Shaping a minibinder to the strand edge of a fungal FHA domain

A β-strand edge poses an awkward chemical problem. Its backbone amides and carbonyls can pair with a partner strand only in the right register, while the side chains on either face must also be accommodated. Here those side chains are a mixture of charged, polar and hydrophobic groups, bordered by loops. The target is an FHA domain-containing protein from the fungal order Russulales, and the binder has 68 residues. All structures and binding outcomes described here come from computation, and none has been measured.

Target sequence: MMMGMVSVTTVNFVATKESAPFENKYMLLRNNAVLLGRQQATNSAAPVNGIFSLGSQKASDDVPVNVAHAEMYMDNGQVFIKDLGSRYGTWVDGVRIQRPTLLRDGSIVELGVPIQRSANTPATLEDEFLRPVSGVITIVK

Starting binder: MKVEILENEFYVIIRIRIKEKEYDKALAFSQRFARDNGALSFEDYPEYDKNGDIKYTYFDIYFEKPNQ

The predicted pose of the binder on its target:
Amino acid sequence: MMMGMVSVTTVNFVATKESAPFENKYMLLRNNAVLLGRQQATNSAAPVNGIFSLGSQKASDDVPVNVAHAEMYMDNGQVFIKDLGSRYGTWVDGVRIQRPTLLRDGSIVELGVPIQRSANTPATLEDEFLRPVSGVITIVK
Amino acid sequence: MKVEILENEFYVIIRIRIKEKEYDKALAFSQRFARDNGALSFEDYPEYDKNGDIKYTYFDIYFEKPNQ
């Protein structure tokens, strides 16, 4: 008898071709919201859940993704995302969200927008990290 | 398949190294193991050989350390 097992929704987040590079993420949603954002350069811990390393030693205010960018959570068995006041916005299927937004299988989530290199962009920051974090959502119940 | 247990200041990490033909089984295992054992999350990433072909794929499953 498999009594006592907790049913947990997993959100798979797999990079699109337009994304800054990241490892395939499998975020377990339980009773807590999951923060989506970039790892701070000063934090040496391995990134977990929705934290994206983005070459953390090179990360700066010049990348599109904020440290506290967005938040993913469960409500009534459904997966929602909300923006946490990000500089460049959180986008679902090409539309900038203004309120908590339902995610479905196949939703494309983008944290930020592509940034053009400028004189203020650190020379050590590679062009691929000037792209948003962009991924395709799969919801596994 | 090779399994390694790693630890840092914040997490215990179970790292599973597989060859590409084992990917689907490793993903299914990682999902079940993570769910059943209270993992925070897991991720997968490739290791490439000198020709740019995938040599191994790694699954890292992250757990909080006790008394954190």

In the starting model, the binder's third strand pairs with the target strand bearing N24 and Y26. The binder's first helix lies against target V8, T10, Y26 and L28, and its second and fourth strands meet the target loop around A46 and V48. Each candidate is made from the current lead, initially this design, and compared with it. Edits always refer to the binder.

The first candidate is L27F+D36S. In the helix, L27 rests against target Y26, while D36 has no lasting contact. The pair ranks worse and is dropped. F27 still meets Y26, S36 stays clear of the target, and binder R35 gains a hydrogen bond to target T10. These contacts do not explain the loss.

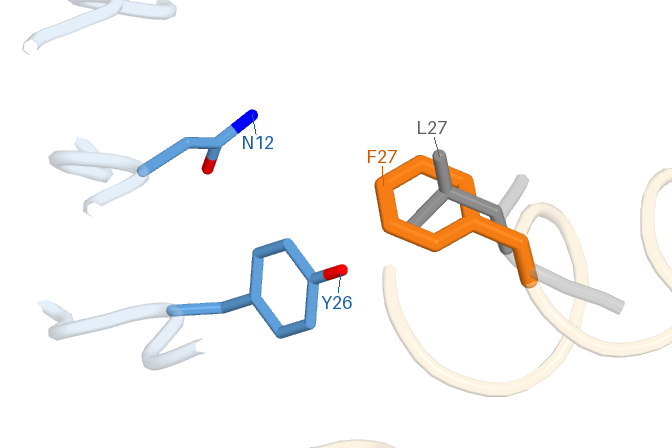
L27F beside target N12 and Y26, with the old side chain gray, the new one orange and target residues blue. Only one of the repeated predictions is pictured each time, with dashes for its possible hydrogen bonds; the text follows the consensus of the predictions, so the two can differ.

A39M changes a loop alanine whose backbone hydrogen bonds to target R30. It is predicted to diminish binding greatly, and no reliable bound arrangement emerges. Methionine has the same backbone groups, so the likely trouble is a long side chain that crowds the site or disturbs the loop.

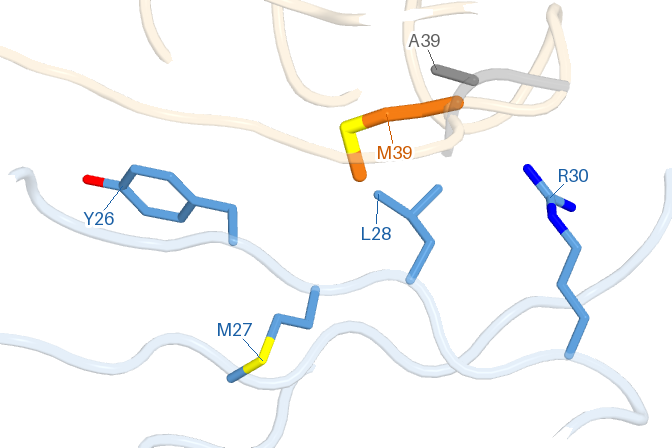
A39M laid onto the current lead's pose, with target Y26, M27, L28 and R30.

E43V alters the pairing strand, where E43 forms a salt bridge with target K25 but also lies against the like-charged target E23. The candidate ranks better and becomes the current lead. V43 makes van der Waals contact with both residues. Removing the repulsion probably outweighs losing the salt bridge, and valine's branched side chain also suits a β-strand.

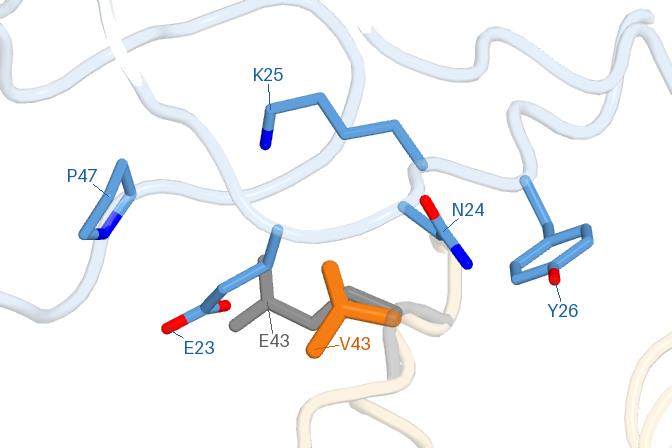
E43V among target E23, N24, K25, Y26 and P47.

Y23F removes the hydroxyl from a helix tyrosine that hydrogen bonds to target Y26. The edit is predicted to be about neutral and is not kept. F23 only grazes Y26, while binder Y11 picks up contact with target A46. The hydrogen bond appears to add little, perhaps because water serves Y26 equally well.

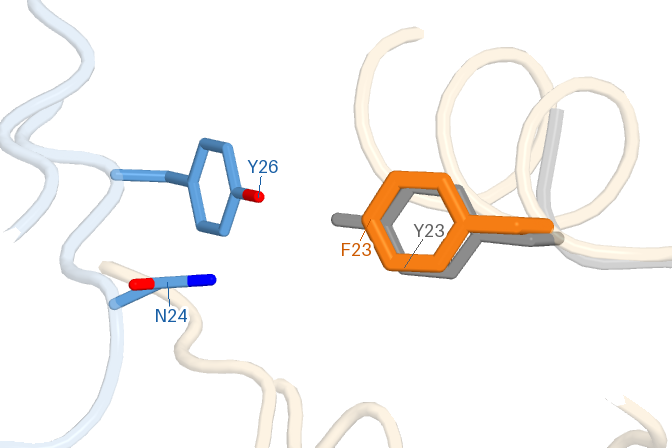
Y23F near target N24 and Y26.

F42L+Y45K replaces aromatic residues along the pairing strand. F42 joins backbones with target Y26 and lies against Y26 and L28, while Y45 rests on target E23. This candidate ranks far worse, with no dependable model of the complex. Either ring may support the strand's fit, but the joint change cannot show which.

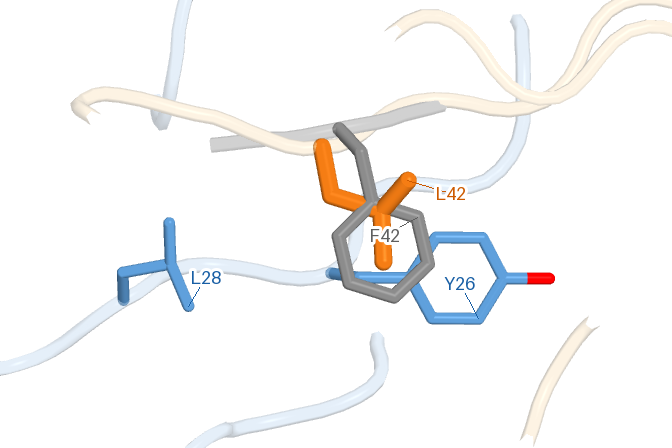
F42L with target Y26 and L28.

Y45F+Y62A takes the hydroxyl from Y45, beside target E23, and the ring from Y62, which covers target A46 and V48 from the fourth strand. The prediction is strongly deleterious, and the binder finds no convincing placement. Alanine may be too short to reach V48, or the Y45 hydroxyl may matter.

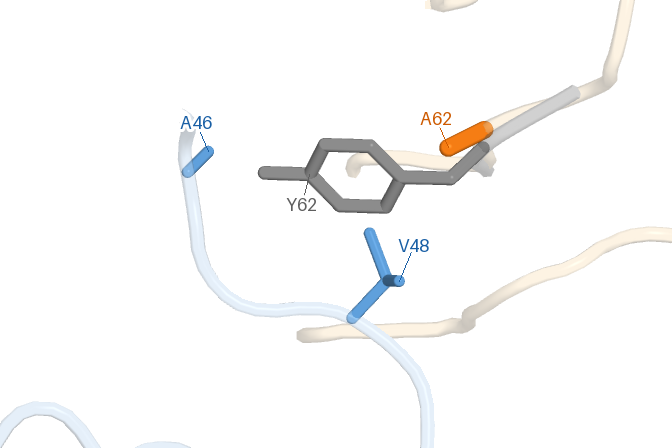
Y62A superposed on the current lead's pose, near target A46 and V48.

N8D+Q31H combines a loop position that has no persistent contact with a helix glutamine that touches and hydrogen bonds to target T10. It is predicted to boost binding, and both edits join the current lead. D8 hydrogen bonds to the backbone of target A46, and H31 keeps contact with T10 without the hydrogen bond. Binder R35 now bonds to T10 and the backbone of target V140, and Y11 touches A46, although F42 loses target L28. A carboxylate is a good acceptor for a backbone amide, and histidine may leave T10 free for arginine, but neither edit can claim the gain alone.

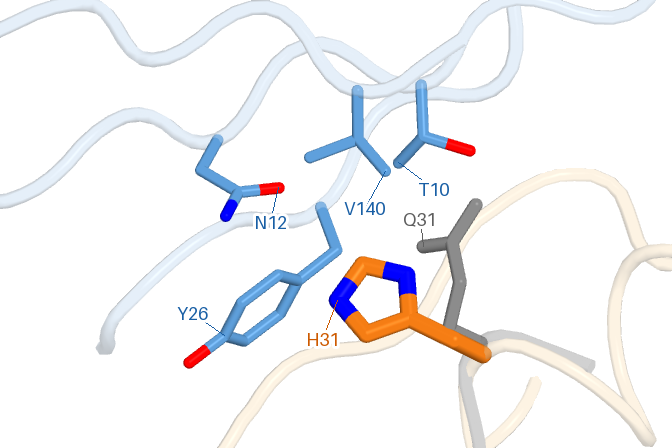
Q31H with target T10, N12, Y26 and V140.

In L27F+Y45R, the residues replaced lie against target Y26 and E23, respectively. The result ranks much worse. F27 retains its contact, R45 forms a salt bridge with E23, and binder H31 bonds to target T10 and touches V140. However, D8 loses its bond to target A46, and R35 loses those to T10 and V140. The binder may have shifted, showing how a new charge pair can come with losses far away.

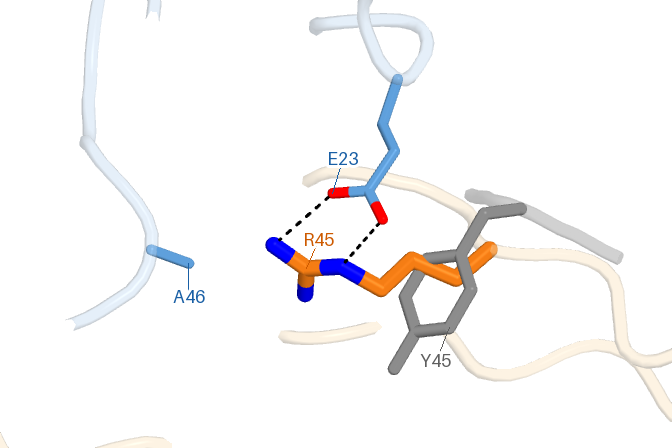
Y45R with target E23 and A46.

D44E+Y45S edits neighbors on the pairing strand. D44 pairs with the backbone of target N24 and both touches and hydrogen bonds to N24 and Y26, while Y45 covers E23. Predicted binding diminishes sharply. E44 keeps the hydrogen bonds but loses the close fit, and S45 hardly reaches E23. Binder D8, Y11 and Y23 also lose contacts with target A46, A45 and Y26, respectively. Lengthening the acid and removing the ring could each loosen this end of the strand.

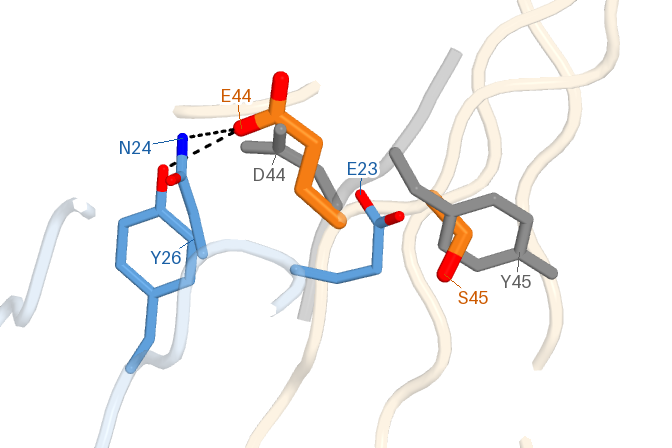
D44E+Y45S with target E23, N24 and Y26.

T57I+Y62N changes the fourth strand, where T57 has no regular target contact and Y62 lies on target A46 and V48. It ranks better and takes over as the current lead. I57 remains off the interface, and N62 touches only V48. Binder L40 now pairs with the backbone of target L28, though F10 loses target A45, Y11 loses A46, and R35 loses its bond to V140. A smaller residue at 62 may let the strands pair further, or isoleucine may steady the binder's sheet. Evidently the Y62 ring is not indispensable.

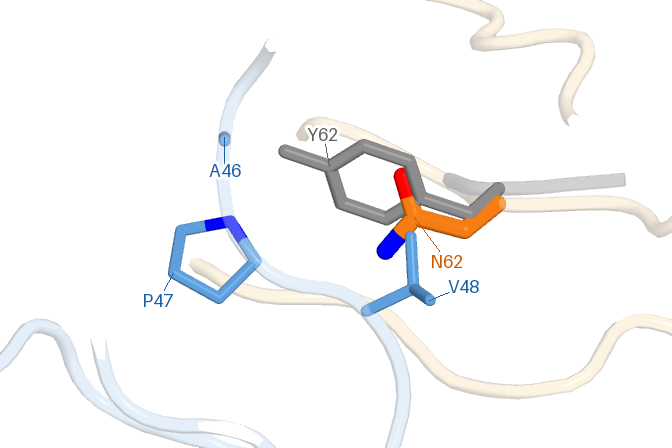
Y62N beside target A46, P47 and V48.

Y11Q replaces a second-strand tyrosine that leans on target V48. The edit is predicted to be severely deleterious, leaving no trustworthy bound structure. A flexible, polar glutamine is probably a poor substitute for a broad ring against this nonpolar part of the loop.

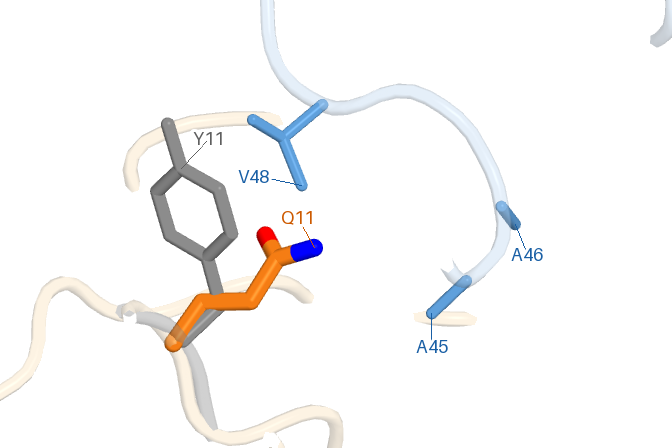
Y11Q overlaid on the current lead's pose, with target A45, A46 and V48.

A34F+V43K enlarges a helix alanine that touches target L28 and puts a positive charge in place of the valine against target E23, N24 and K25. It ranks far worse, and its position on the target is unresolved. Phenylalanine may not fit beside L28, while lysine could exchange attraction to E23 for repulsion from K25.

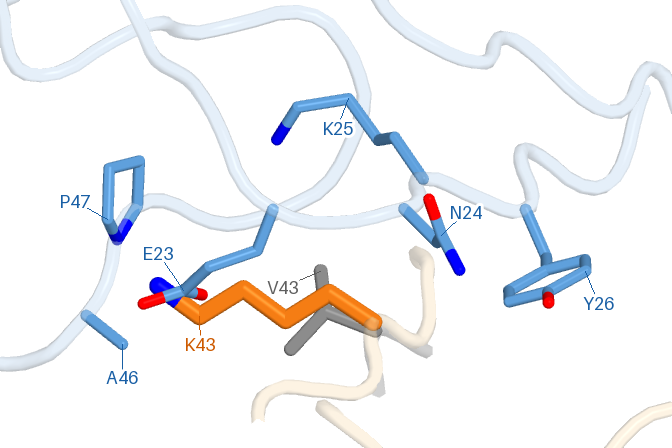
V43K placed on the current lead's pose, among target E23, N24, K25, Y26, A46 and P47.

A34D+F42I again changes the alanine on target L28, along with the phenylalanine that pairs with and lies against target Y26. A large drop in binding is predicted, with no credible docked arrangement. Burying a carboxylate against leucine would be costly, and isoleucine cannot supply an aromatic face. Either could account for the result.

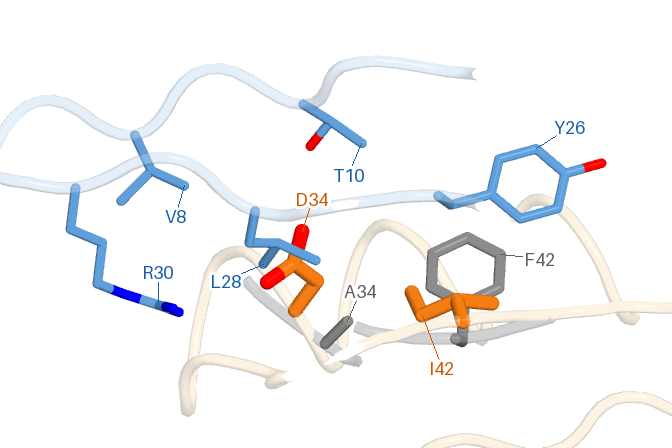
A34D+F42I laid onto the current lead's pose, with target V8, T10, Y26, L28 and R30.

R35K+D44E preserves both charges. R35 touches target V8 and bonds to its backbone, and D44 engages target N24 and Y26. The candidate ranks far worse. K35 and E44 reproduce those contacts, and only the apparently dispensable bond from binder Y23 to target Y26 disappears. The contacts leave the loss unexplained, though lysine offers fewer hydrogen-bonding directions than arginine, and glutamate is more flexible than aspartate.

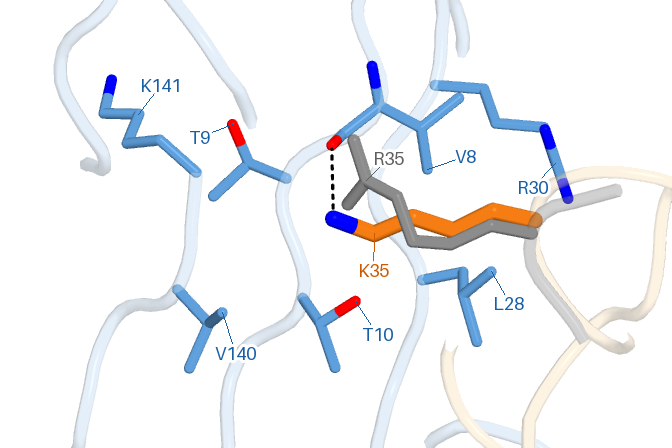
R35K with target V8, T9, T10, L28, R30, V140 and K141.

H31Q+N62Y restores starting residues where H31 touches target T10 and N62 touches target V48. The combination is predicted to diminish binding. Q31 only brushes T10 and V140. Y62 regains A46, and binder F10 and Y11 recover target A45 and A46, but the L40 pairing with target L28 vanishes, as does V43's contact with target N24. Since I57 is still present, this suggests that the extended pairing depends on position 62 or 31, and that it may be worth more than the recovered loop contacts.

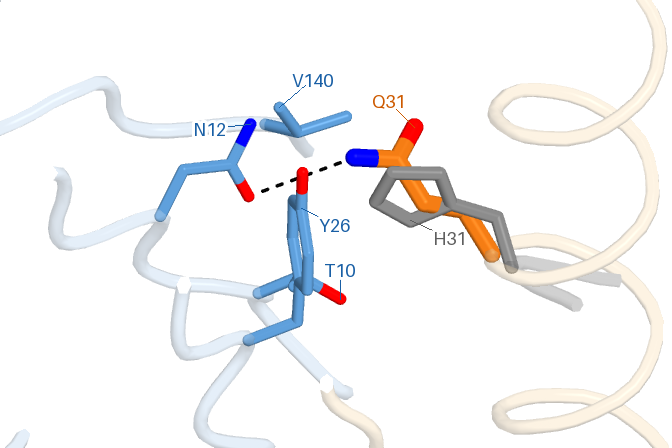
H31Q with target T10, N12, Y26 and V140.

K21E reverses the charge of a loop residue with no sustained target contact. It ranks much worse, and no reliable complex is obtained. Interface contacts offer no explanation. Binder E20 and E22 flank this position, so a run of acids might unsettle the loop.

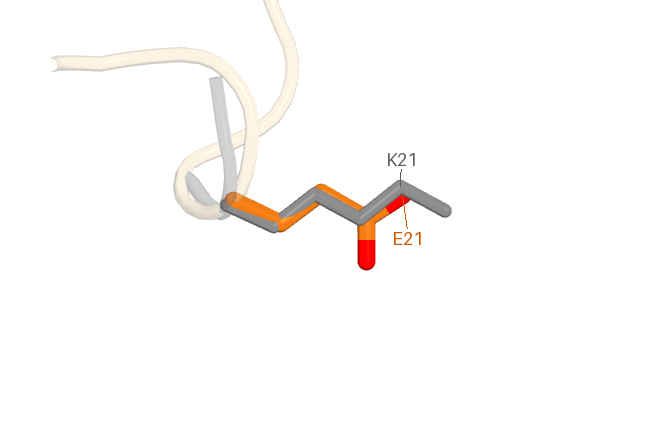
K21E superposed on the current lead's pose, with no target residue close enough to draw.

F10A+I14V shrinks a loop residue and a second-strand residue, neither of which holds a steady target contact in the current lead. The pair is predicted to be beneficial and is carried forward. A10 lightly touches target A45, and V14 stays off the interface. Binder E9 gains a hydrogen bond to target S44, Y11 regains A46, and R35 again bonds to the backbone of V140. Removing the ring may let the loop settle closer, although altered packing inside the binder around V14 could also contribute.

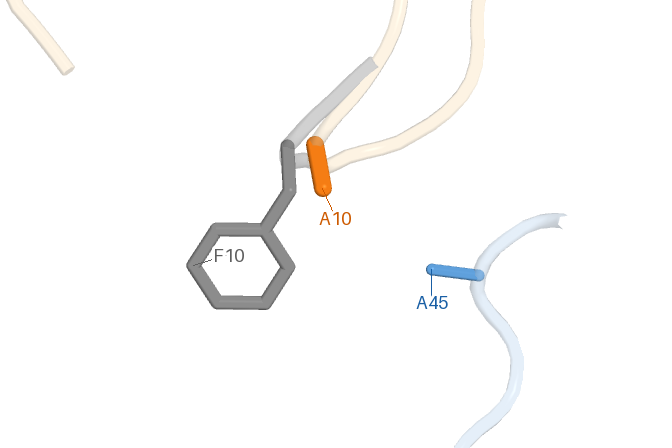
F10A beside target A45.

D44E+N62Y lengthens the acid at target N24 and Y26 and replaces the asparagine on target V48. Its predicted effect is strongly deleterious. E44 retains the backbone pairing and its bond to Y26 but loses the other bond to N24. Y62 adds contact with target A46, while binder D8 lets go of A45 and A46, and E9 of S44. Every candidate containing E44 ranks far worse, which suggests that aspartate's shorter reach fits better, although D44E is never tested alone.

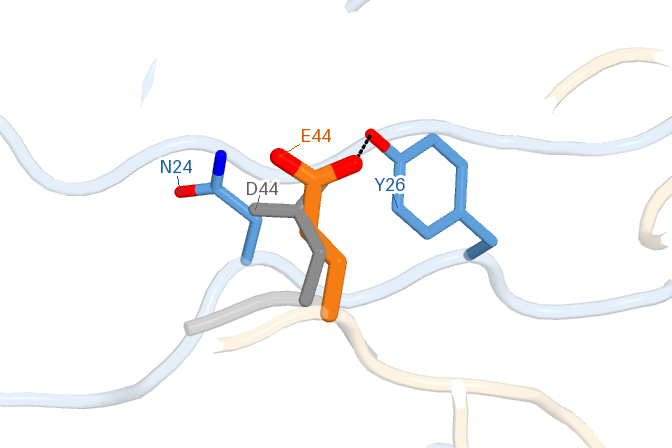
D44E with target N24 and Y26.

Y11F+A39Q removes the hydroxyl from the tyrosine lying across target A45, A46 and V48, and enlarges the alanine whose backbone bonds to target R30. It ranks far worse and yields no convincing bound model. Glutamine may cause the same difficulty as methionine at 39, so the value of the Y11 hydroxyl remains unknown.

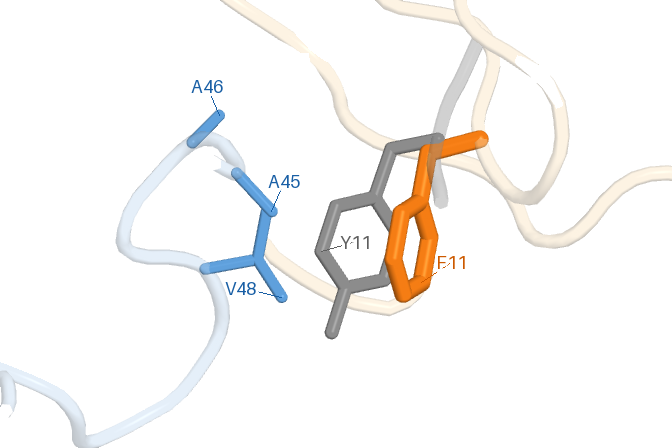
Y11F overlaid on the current lead's pose, with target A45, A46 and V48.

The best design overall is the current lead, N8D+F10A+I14V+Q31H+E43V+T57I+Y62N. It ranks far better than the start, and its interface is predicted with confidence.

Final binder: MKVEILEDEAYVIVRIRIKEKEYDKALAFSHRFARDNGALSFVDYPEYDKNGDIKYIYFDINFEKPNQ

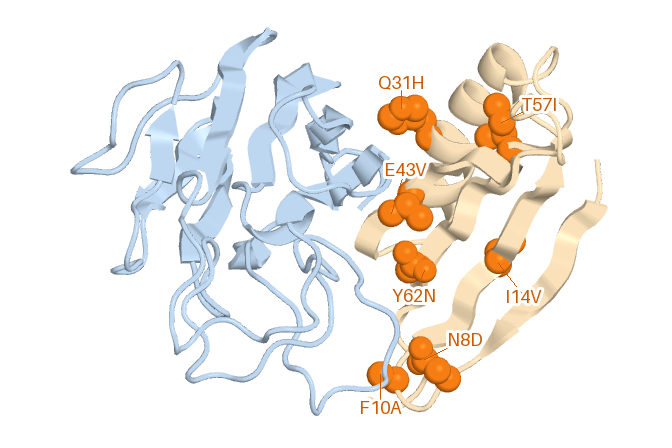
The final complex, with the target pale blue, the binder pale orange and side chains that differ from the start as orange spheres.

The predictions favor a binder that extends the target's sheet, with binder L40, F42 and D44 pairing with target L28, Y26 and N24, and S41 bonding to the backbone of target N49. They support an uncharged valine at 43, beside the opposite charges of target E23 and K25. Phenylalanine at 42, aspartate at 44 and tyrosine at 45 also appear preferred, though that evidence comes from paired edits.

Around this strand, the models favor alanine at 39 near target R30 and tyrosine at 11 against the A45 to V48 loop. Less certainly, that loop suits acidic residues at 8 and 9, a small residue at 10 and asparagine at 62. On the helix, the preferred set is leucine at 27 on target Y26, histidine at 31 on T10, alanine at 34 on L28 and arginine at 35 reaching the backbones of V8, V140 and K141, while the Y23 hydroxyl seems optional. The predictions argue against bulk at 34 or 39, charge at 34 or 43, a longer acid at 44, loss of the ring at 11, and charge reversal at 21, even though that residue lies away from the target.